Engineering an antibody Fv against a Persicobacteraceae carrier domain-containing protein

A tyrosine on the C-terminal tail of the target, a carrier domain-containing protein from Persicobacteraceae, lay enclosed between the heavy chain (HC) and light chain (LC) of an antibody Fv. All structures and binding outcomes described here were computed, and none was measured.

Target sequence: MSPYYEKIKSILVGLKVAEDTIRPEADLINDLGLSSVDVVDLIFSIEAAYDLKIPEEEIHNLLTIKDLEAYIKNNVSLYHREH

Starting design: VH: QVQLPESGPRLVKPSETLSLTCSVSGESISSDDYLYTWIRQHPGKGLEWIGNIIDEELPNYSPSLKTRLTISIDTSKNQFYLRLNSATAADTAVYYCARLGGDYDLSTGPTAPTVVWGQGTTVTVSS VL: DIVMTQSPLSLPVTPGEPASISCRSSQSLLYSNGNSPLDWYLQKPGQSPQLLIYLASNRYSGVPDRFSGSGSGTYFTLKISRVEAEDVGVYYCMQALQGRLTFGQGTKVEIK

Co-folded model of the target and the binder:
Amino acid sequence: MSPYYEKIKSILVGLKVAEDTIRPEADLINDLGLSSVDVVDLIFSIEAAYDLKIPEEEIHNLLTIKDLEAYIKNNVSLYHREH
Amino acid sequence: QVQLPESGPRLVKPSETLSLTCSVSGESISSDDYLYTWIRQHPGKGLEWIGNIIDEELPNYSPSLKTRLTISIDTSKNQFYLRLNSATAADTAVYYCARLGGDYDLSTGPTAPTVVWGQGTTVTVSS
Amino acid sequence: DIVMTQSPLSLPVTPGEPASISCRSSQSLLYSNGNSPLDWYLQKPGQSPQLLIYLASNRYSGVPDRFSGSGSGTYFTLKISRVEAEDVGVYYCMQALQGRLTFGQGTKVEIK
Repeated sequence: MSPYYEKIKSILVGLKVAEDTIRPEADLINDLGLSSVDVVDLIFSIEAAYDLKIPEEEIHNLLTIKDLEAYIKNNVSLYHREH
Repeated sequence: QVQLPESGPRLVKPSETLSLTCSVSGESISSDDYLYTWIRQHPGKGLEWIGNIIDEELPNYSPSLKTRLTISIDTSKNQFYLRLNSATAADTAVYYCARLGGDYDLSTGPTAPTVVWGQGTTVTVSS
Repeated sequence: DIVMTQSPLSLPVTPGEPASISCRSSQSLLYSNGNSPLDWYLQKPGQSPQLLIYLASNRYSGVPDRFSGSGSGTYFTLKISRVEAEDVGVYYCMQALQGRLTFGQGTKVEIK
């Protein structure tokens, strides 16, 4: 699993999401049961971890853990990448 | 030590596709966290970022070139590629490939980047 | 999207003189840890660009200590304490705030 996936998983566990429900295809609301406030908290945590600013119009397209992972991976600075 | 030679046709006719290959030697592309990058420089002008790719599904493109641009990677050949459709004389430039990555530690933050550039290859678009 | 503006665009110098180049960004380049992802490159005649300064103020490996960088947020400076003949070329700032990169226009440093 990528370091981005593991970071998302860590944040979700901190939001009290059951670890056995966490998988790449899981829908944030329908599968993980996140409220709108939980999703905002998740986004803020990702932005803080990676010094990202996710435009509000992009947030509407981030429905699954896999969507979040892909967004982070494509937008994170070279200074936040491991090698 | 890592080297990034660029290769491809040096003369491209207008309306044809500009295609370049960057061969990565010394290390495997299978590392996920490098930005495999294309940068160009028009005659007498500055550096222009074209785009980069992390893996087969995650290219990132300059907005001005996005509609004509494909960047791809083949890990089995240890190469990544630039395709620029519908070439014009305005695409005449030196093309560089580069591999960019940070030595990031989540507990301490970013440190010195790992930076390697190719030697550059001149592509002329002319009839 | 982030515009980087360098000044001056041409900088003739006498060997042994100091040189100073500025770079402004259209958006703040400030991370939460206080670092600014602003890098300086030198392209010597006929060569590929080489990294000089990363994160605004850190010299890259092998770069002489006559090169120094400073600044944060939106305004940055590269200084050469005593220009040598080997320092001629075009200097670029580059922002790396997120996954897209942007270069300044370049500053051509040449011997008078």

Numbering runs sequentially along each chain; antibody residues carry HC or LC, and all others belong to the target. The tyrosine, Tyr79, hydrogen-bonded to LC Asp39 and was surrounded by HC Pro110, HC Pro113, LC Pro37, LC Tyr54, LC Leu55 and LC Ala96. Nearby, CDR-H2 lay against the helix bearing Ala70, Lys73 and Asn74. Each variant was made from, and compared with, the best design so far, called the incumbent.

1. For HC P110I/LC P37W, the predicted effect on binding was strongly unfavorable. Both prolines, in CDR-H3 and CDR-L1, had rested against Tyr79, and the variant could not be placed reliably on the target. The larger side chains may have crowded the tyrosine, although neither mutation was tested alone.

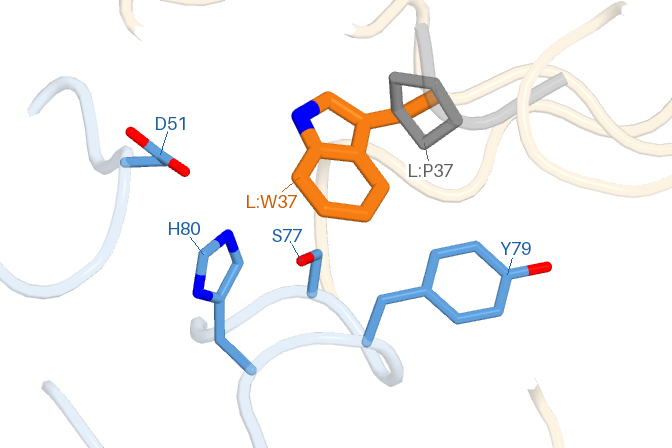
LC P37W is shown with the old side chain gray, the new one orange, and target Asp51, Ser77, Tyr79 and His80 blue. Only one of the repeated predictions is pictured each time, with dashes for its possible hydrogen bonds; the discussion ignores those that don't recur across predictions.

2. LC N33D was evaluated for its effect on binding, and the prediction was favorable. Neither side chain at this CDR-L1 position touched the target steadily, so direct contacts did not explain the gain. Elsewhere, HC Glu57 formed a salt bridge with Lys66, HC Asp33 hydrogen-bonded to His83, and a backbone bond with Leu78 passed from HC Gly102 to LC Ala96. This variant became the incumbent.

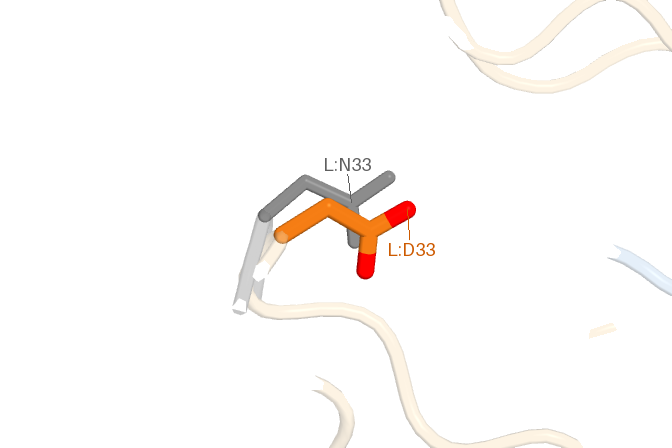
LC N33D is shown with the old binder laid onto the new pose and no target residue close enough to draw.

3. LC P37I/L55W was expected to lower affinity sharply. The original CDR-L1 and CDR-L2 residues both lined the Tyr79 pocket, and no dependable model of the new complex emerged. Added hydrophobic bulk helps only where there is space to fill, and this pocket probably had little.

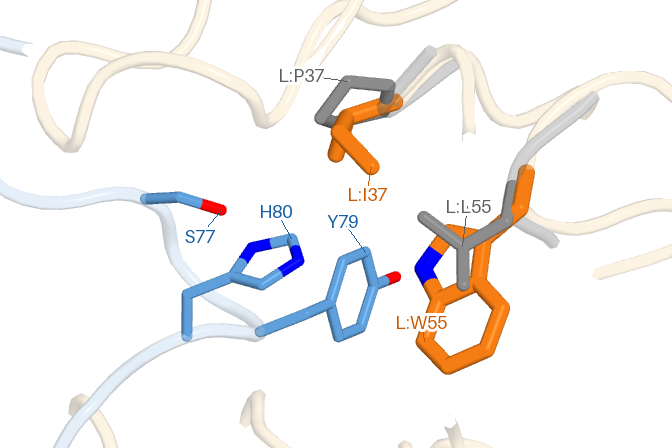
LC P37I/L55W is shown beside target Ser77, Tyr79 and His80.

4. For HC D32N/P59G, the computed effect was unfavorable. HC Asp32 in CDR-H1 had grazed Lys73, Arg81 and His83, whereas asparagine made no lasting contact. HC Gly59 kept the proline's backbone hydrogen bond to Asn74, but neighboring HC Asn60 stopped packing there. Removing a negative charge near basic residues, or loosening CDR-H2, could have been responsible.

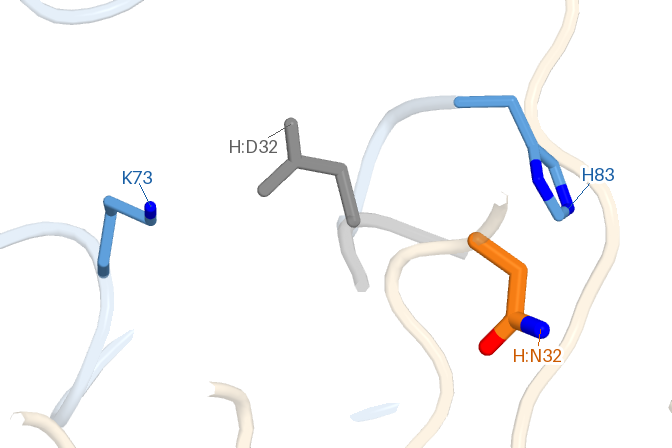
HC D32N is shown with target Lys73 and His83.

5. HC S28D/G101P was assessed next, and the prediction was strongly unfavorable. HC Ser28 had made no stable contact, while HC Gly101 in CDR-H3 had only brushed Leu78. The variant's binding geometry was uncertain. Proline restricts the backbone far more than glycine and may have distorted the loop, but its effect was not isolated.

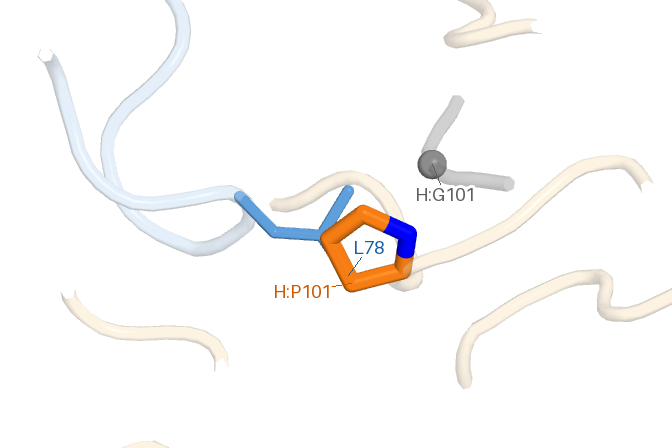
HC G101P is shown near target Leu78, with the variant laid onto the earlier design's pose.

6. HC D33S/N60H was expected to reduce affinity. Serine in CDR-H1 lost the aspartate's hydrogen bond to His83. Histidine in CDR-H2 still bonded to the Asn74 backbone but no longer packed against that residue, and HC Leu58 and HC Pro59 also let go of Asn74. Either disturbance might have accounted for the decline.

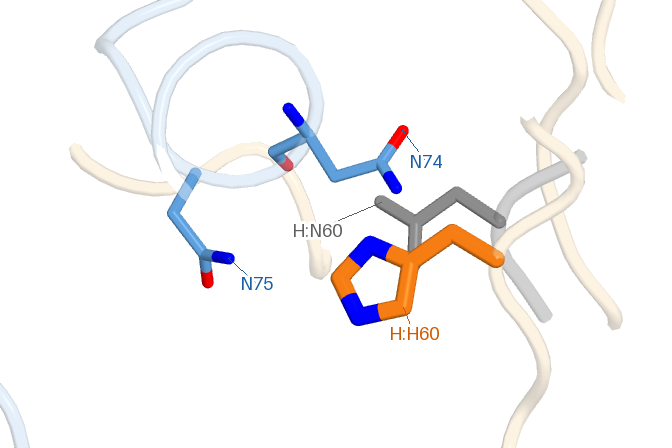
HC N60H is shown beside target Asn74 and Asn75.

7. For HC L58I/L106I, the modelled effect was unfavorable. HC Leu58 had lain across Ala70, Lys73 and Asn74. Isoleucine gave up that packing and made a backbone hydrogen bond to Asn74, while HC Pro59 lost its own. HC position 106 had no persistent contact before or after, so a poorer fit against the helix seemed the likelier cause.

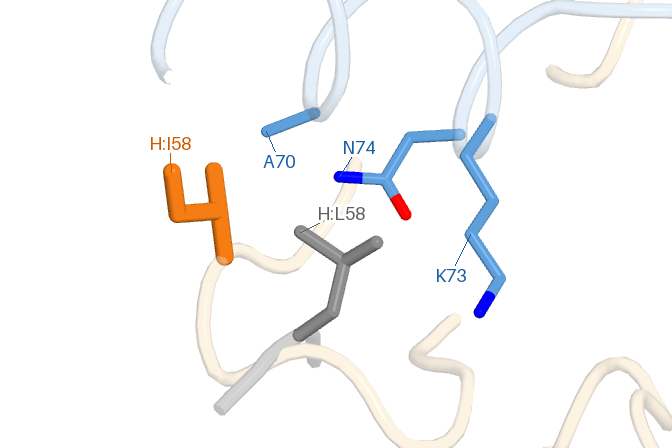
HC L58I is shown with target Ala70, Lys73 and Asn74.

8. HC L100V/Y104H, both in CDR-H3, was evaluated, and the computed call was unfavorable. Histidine packed against Tyr79 and bonded to its backbone, where HC Tyr104 had made only glancing contact. Valine still touched Leu78, but HC Leu35 ceased to. Poorer burial of Leu78 may have outweighed the new interactions, though the contacts left the cause unclear.

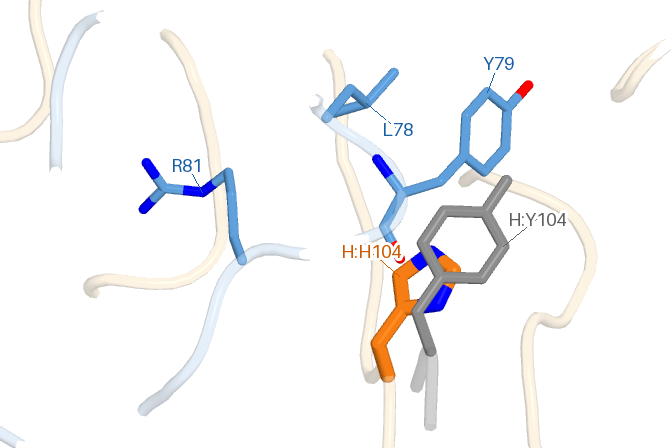
HC Y104H is shown with target Leu78, Tyr79 and Arg81.

9. HC P59L/LC P37F was predicted to weaken binding greatly. HC Pro59 had bonded through its backbone to Asn74, and LC Pro37 had flanked Tyr79; the variant had no trustworthy bound arrangement. Tryptophan, isoleucine and phenylalanine at LC position 37 had now all accompanied this result, suggesting a size limit, although each came with another mutation.

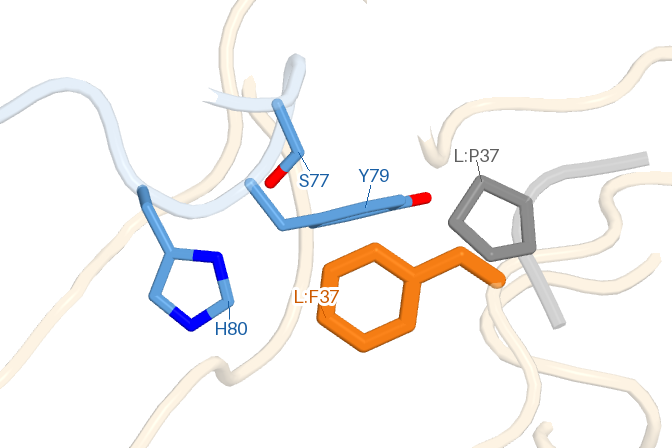
LC P37F is shown beside target Ser77, Tyr79 and His80.

10. For HC L58T/G102S, the predicted effect was favorable. Serine in CDR-H3 exchanged the glycine's backbone bond to His83 for packing against Leu78 and Tyr79, plausibly filling a small gap. Threonine released Asn74 but kept Ala70 and Lys73, which the larger, similarly branched isoleucine had lost. The contributions could not be separated, and both mutations entered the incumbent.

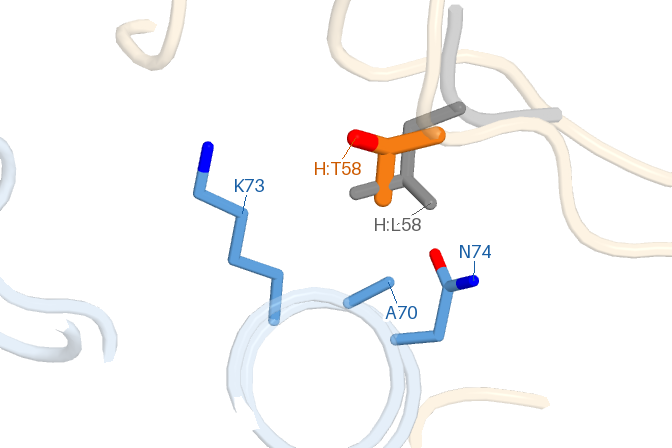
HC L58T is shown with target Ala70, Lys73 and Asn74.

11. HC T111N/LC L97A was assessed, and the prediction was about neutral. HC position 111 stayed at the fringe of Tyr79. In CDR-L3, the leucine's backbone hydrogen bond with Ser77 dwindled to a faint contact, while LC Tyr31 gained packing there. The leucine side chain thus appeared dispensable, but the incumbent was retained.

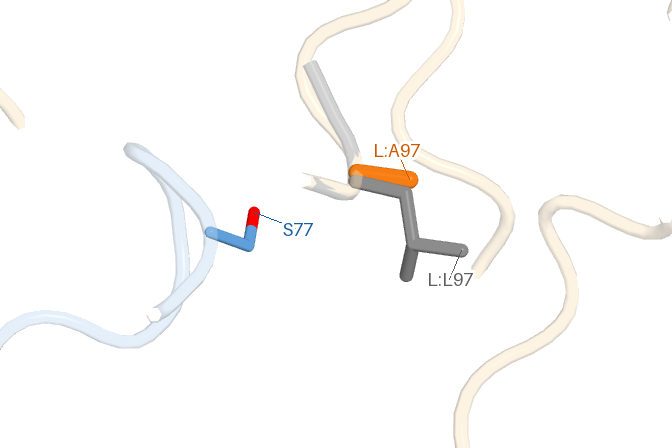
LC L97A is shown beside target Ser77.

12. HC P110L/LC G99T was expected to lower affinity substantially. Leucine did not maintain the proline's contact with Tyr79. In CDR-L3, the glycine's backbone pairing with Asn75 gave way to threonine packing against Asn74 and Asn75 and bonding to the Asn74 backbone. Both the pocket and the helix contact had changed, so either could have contributed.

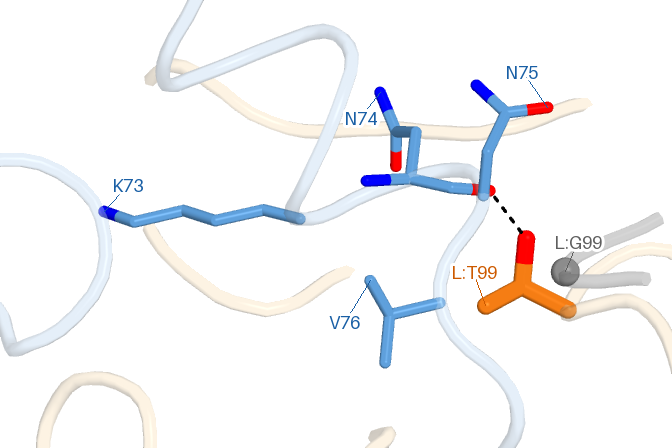
LC G99T is shown with target Lys73, Asn74, Asn75 and Val76.

13. For HC P110A/LC L55G, the computed effect was strongly unfavorable. Alanine lost steady contact with Tyr79, glycine scarcely reached it, and the bond between LC Gly99 and Asn75 disappeared. Trimming the pocket probably left the aromatic ring poorly supported. Since larger replacements had also fared badly, shape seemed to matter more than size alone.

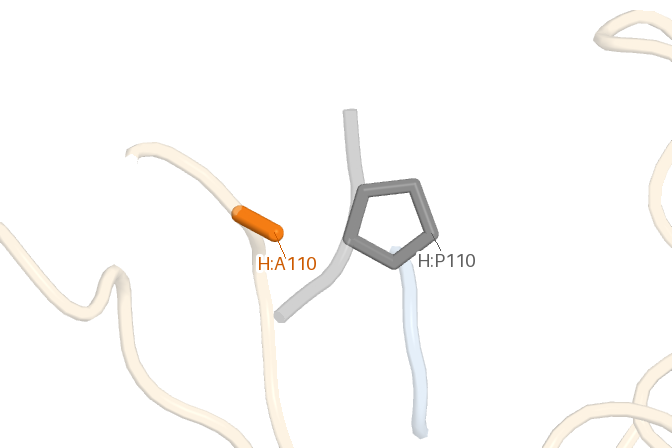
HC P110A is shown with the old binder laid onto the new pose and no target residue near enough to draw.

14. LC D33N/L97D was evaluated, and the modelled outcome was strongly unfavorable. In the incumbent, LC Asp33 had come to touch and hydrogen-bond to His80, and reverting it removed that interaction. LC Asp97 lacked the backbone bond with Ser77 and sat at the edge of Asp51, where like charges may have repelled. The salt bridge from HC Glu57 to Lys66 was also lost.

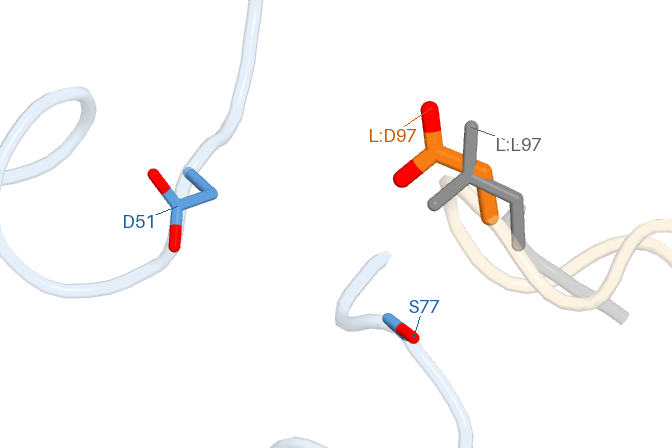
LC L97D is shown with target Asp51 and Ser77.

15. HC N60T was expected to reduce affinity. Threonine preserved the hydrogen bond to the Asn74 backbone but not the asparagine's packing, and HC Thr58 lost its hold on Ala70 and Lys73. A new salt bridge between LC Arg100 and target Glu58 evidently did not compensate. As with histidine, keeping the hydrogen bond without the close fit appeared insufficient.

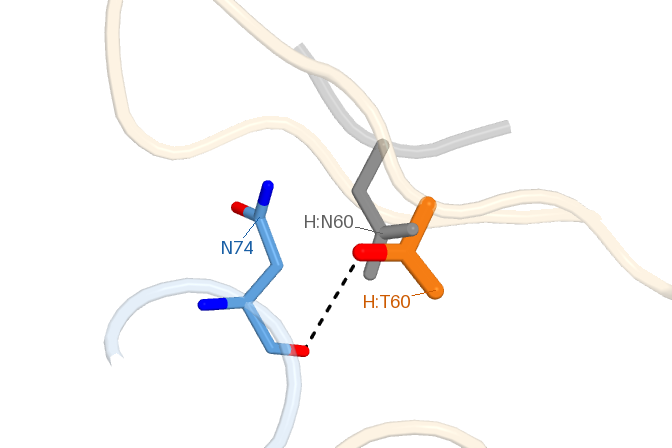
HC N60T is shown beside target Asn74.

16. For LC G99T alone, the predicted effect was strongly unfavorable. Threonine touched Asn74 and bonded to the backbones of Asn74, Asn75 and Val76, but the glycine's backbone-to-backbone bond with Asn75 was gone. The mutation was therefore damaging even without HC P110L. Glycine probably allowed a close approach or loop conformation that threonine could not.

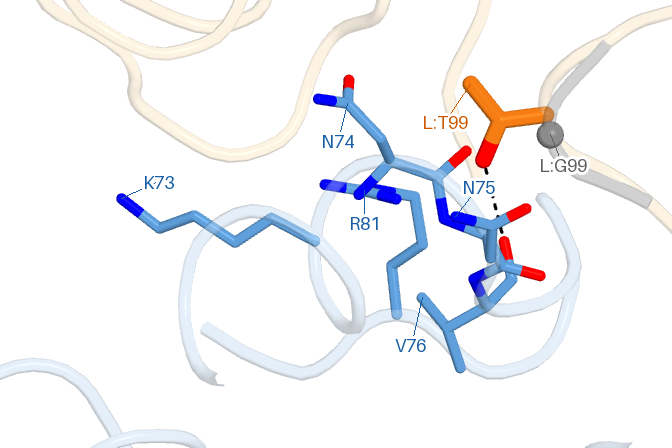
LC G99T is shown with target Lys73, Asn74, Asn75, Val76 and Arg81.

17. HC E57D/LC L97R was evaluated, and the prediction was favorable. The shorter CDR-H2 acid kept the salt bridge with Lys66 and added packing against it. Arginine traded the leucine's Ser77 bond for a salt bridge with Asp51 and a hydrogen bond to its backbone, while LC Ala96 lost contact with Leu78. Charge complementarity would fit the aspartate, alanine and arginine results at LC position 97, although none was tested alone. This variant became the incumbent.

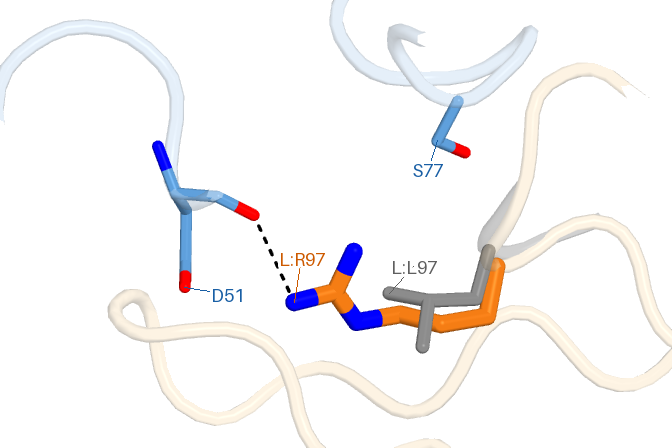
LC L97R is shown with target Asp51 and Ser77.

The best design carried HC E57D/L58T/G102S and LC N33D/L97R, and was predicted to bind far better than the starting antibody.

Final design: VH: QVQLPESGPRLVKPSETLSLTCSVSGESISSDDYLYTWIRQHPGKGLEWIGNIIDEDTPNYSPSLKTRLTISIDTSKNQFYLRLNSATAADTAVYYCARLGSDYDLSTGPTAPTVVWGQGTTVTVSS VL: DIVMTQSPLSLPVTPGEPASISCRSSQSLLYSDGNSPLDWYLQKPGQSPQLLIYLASNRYSGVPDRFSGSGSGTYFTLKISRVEAEDVGVYYCMQARQGRLTFGQGTKVEIK

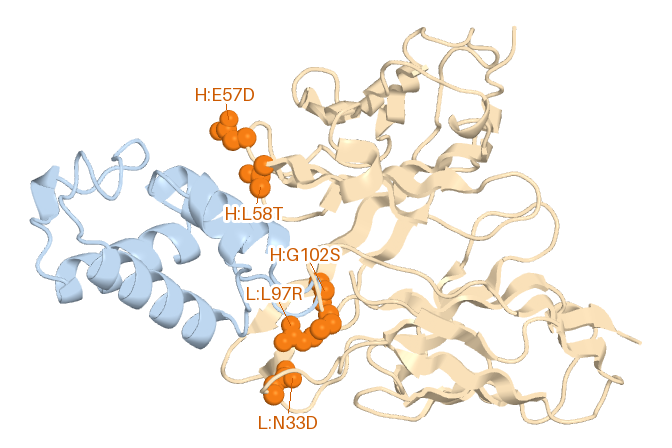
The whole final complex is shown with the target pale blue, the binder pale orange and side chains that differ from the start as orange spheres.

The predictions favored a binder that held Tyr79 in a closely fitted pocket, with prolines at HC 110 and LC 37 and leucine at LC 55. HC Pro113, LC Tyr54 and the hydrogen-bonding LC Asp39 also lined it but were never varied. Beside the pocket, the preferred design covered Leu78 with HC Leu35, HC Leu100 and a small serine at HC 102. Along the helix, it used threonine at HC 58, asparagine at HC 60 against Asn74, and glycine at LC 99 for backbone pairing with Asn75.

Around this core, the predictions favored complementary polar groups: aspartates at HC 32, HC 55 and HC 57 facing Lys73 and Lys66, aspartate at LC 33 near His80, and arginine at LC 97 facing Asp51. They argued against enlarging or trimming the residues around Tyr79, placing an acid beside Asp51, or putting threonine at LC 99, and more tentatively against proline at HC 101. New contacts were no assurance of better predicted binding when they came at the expense of the existing fit.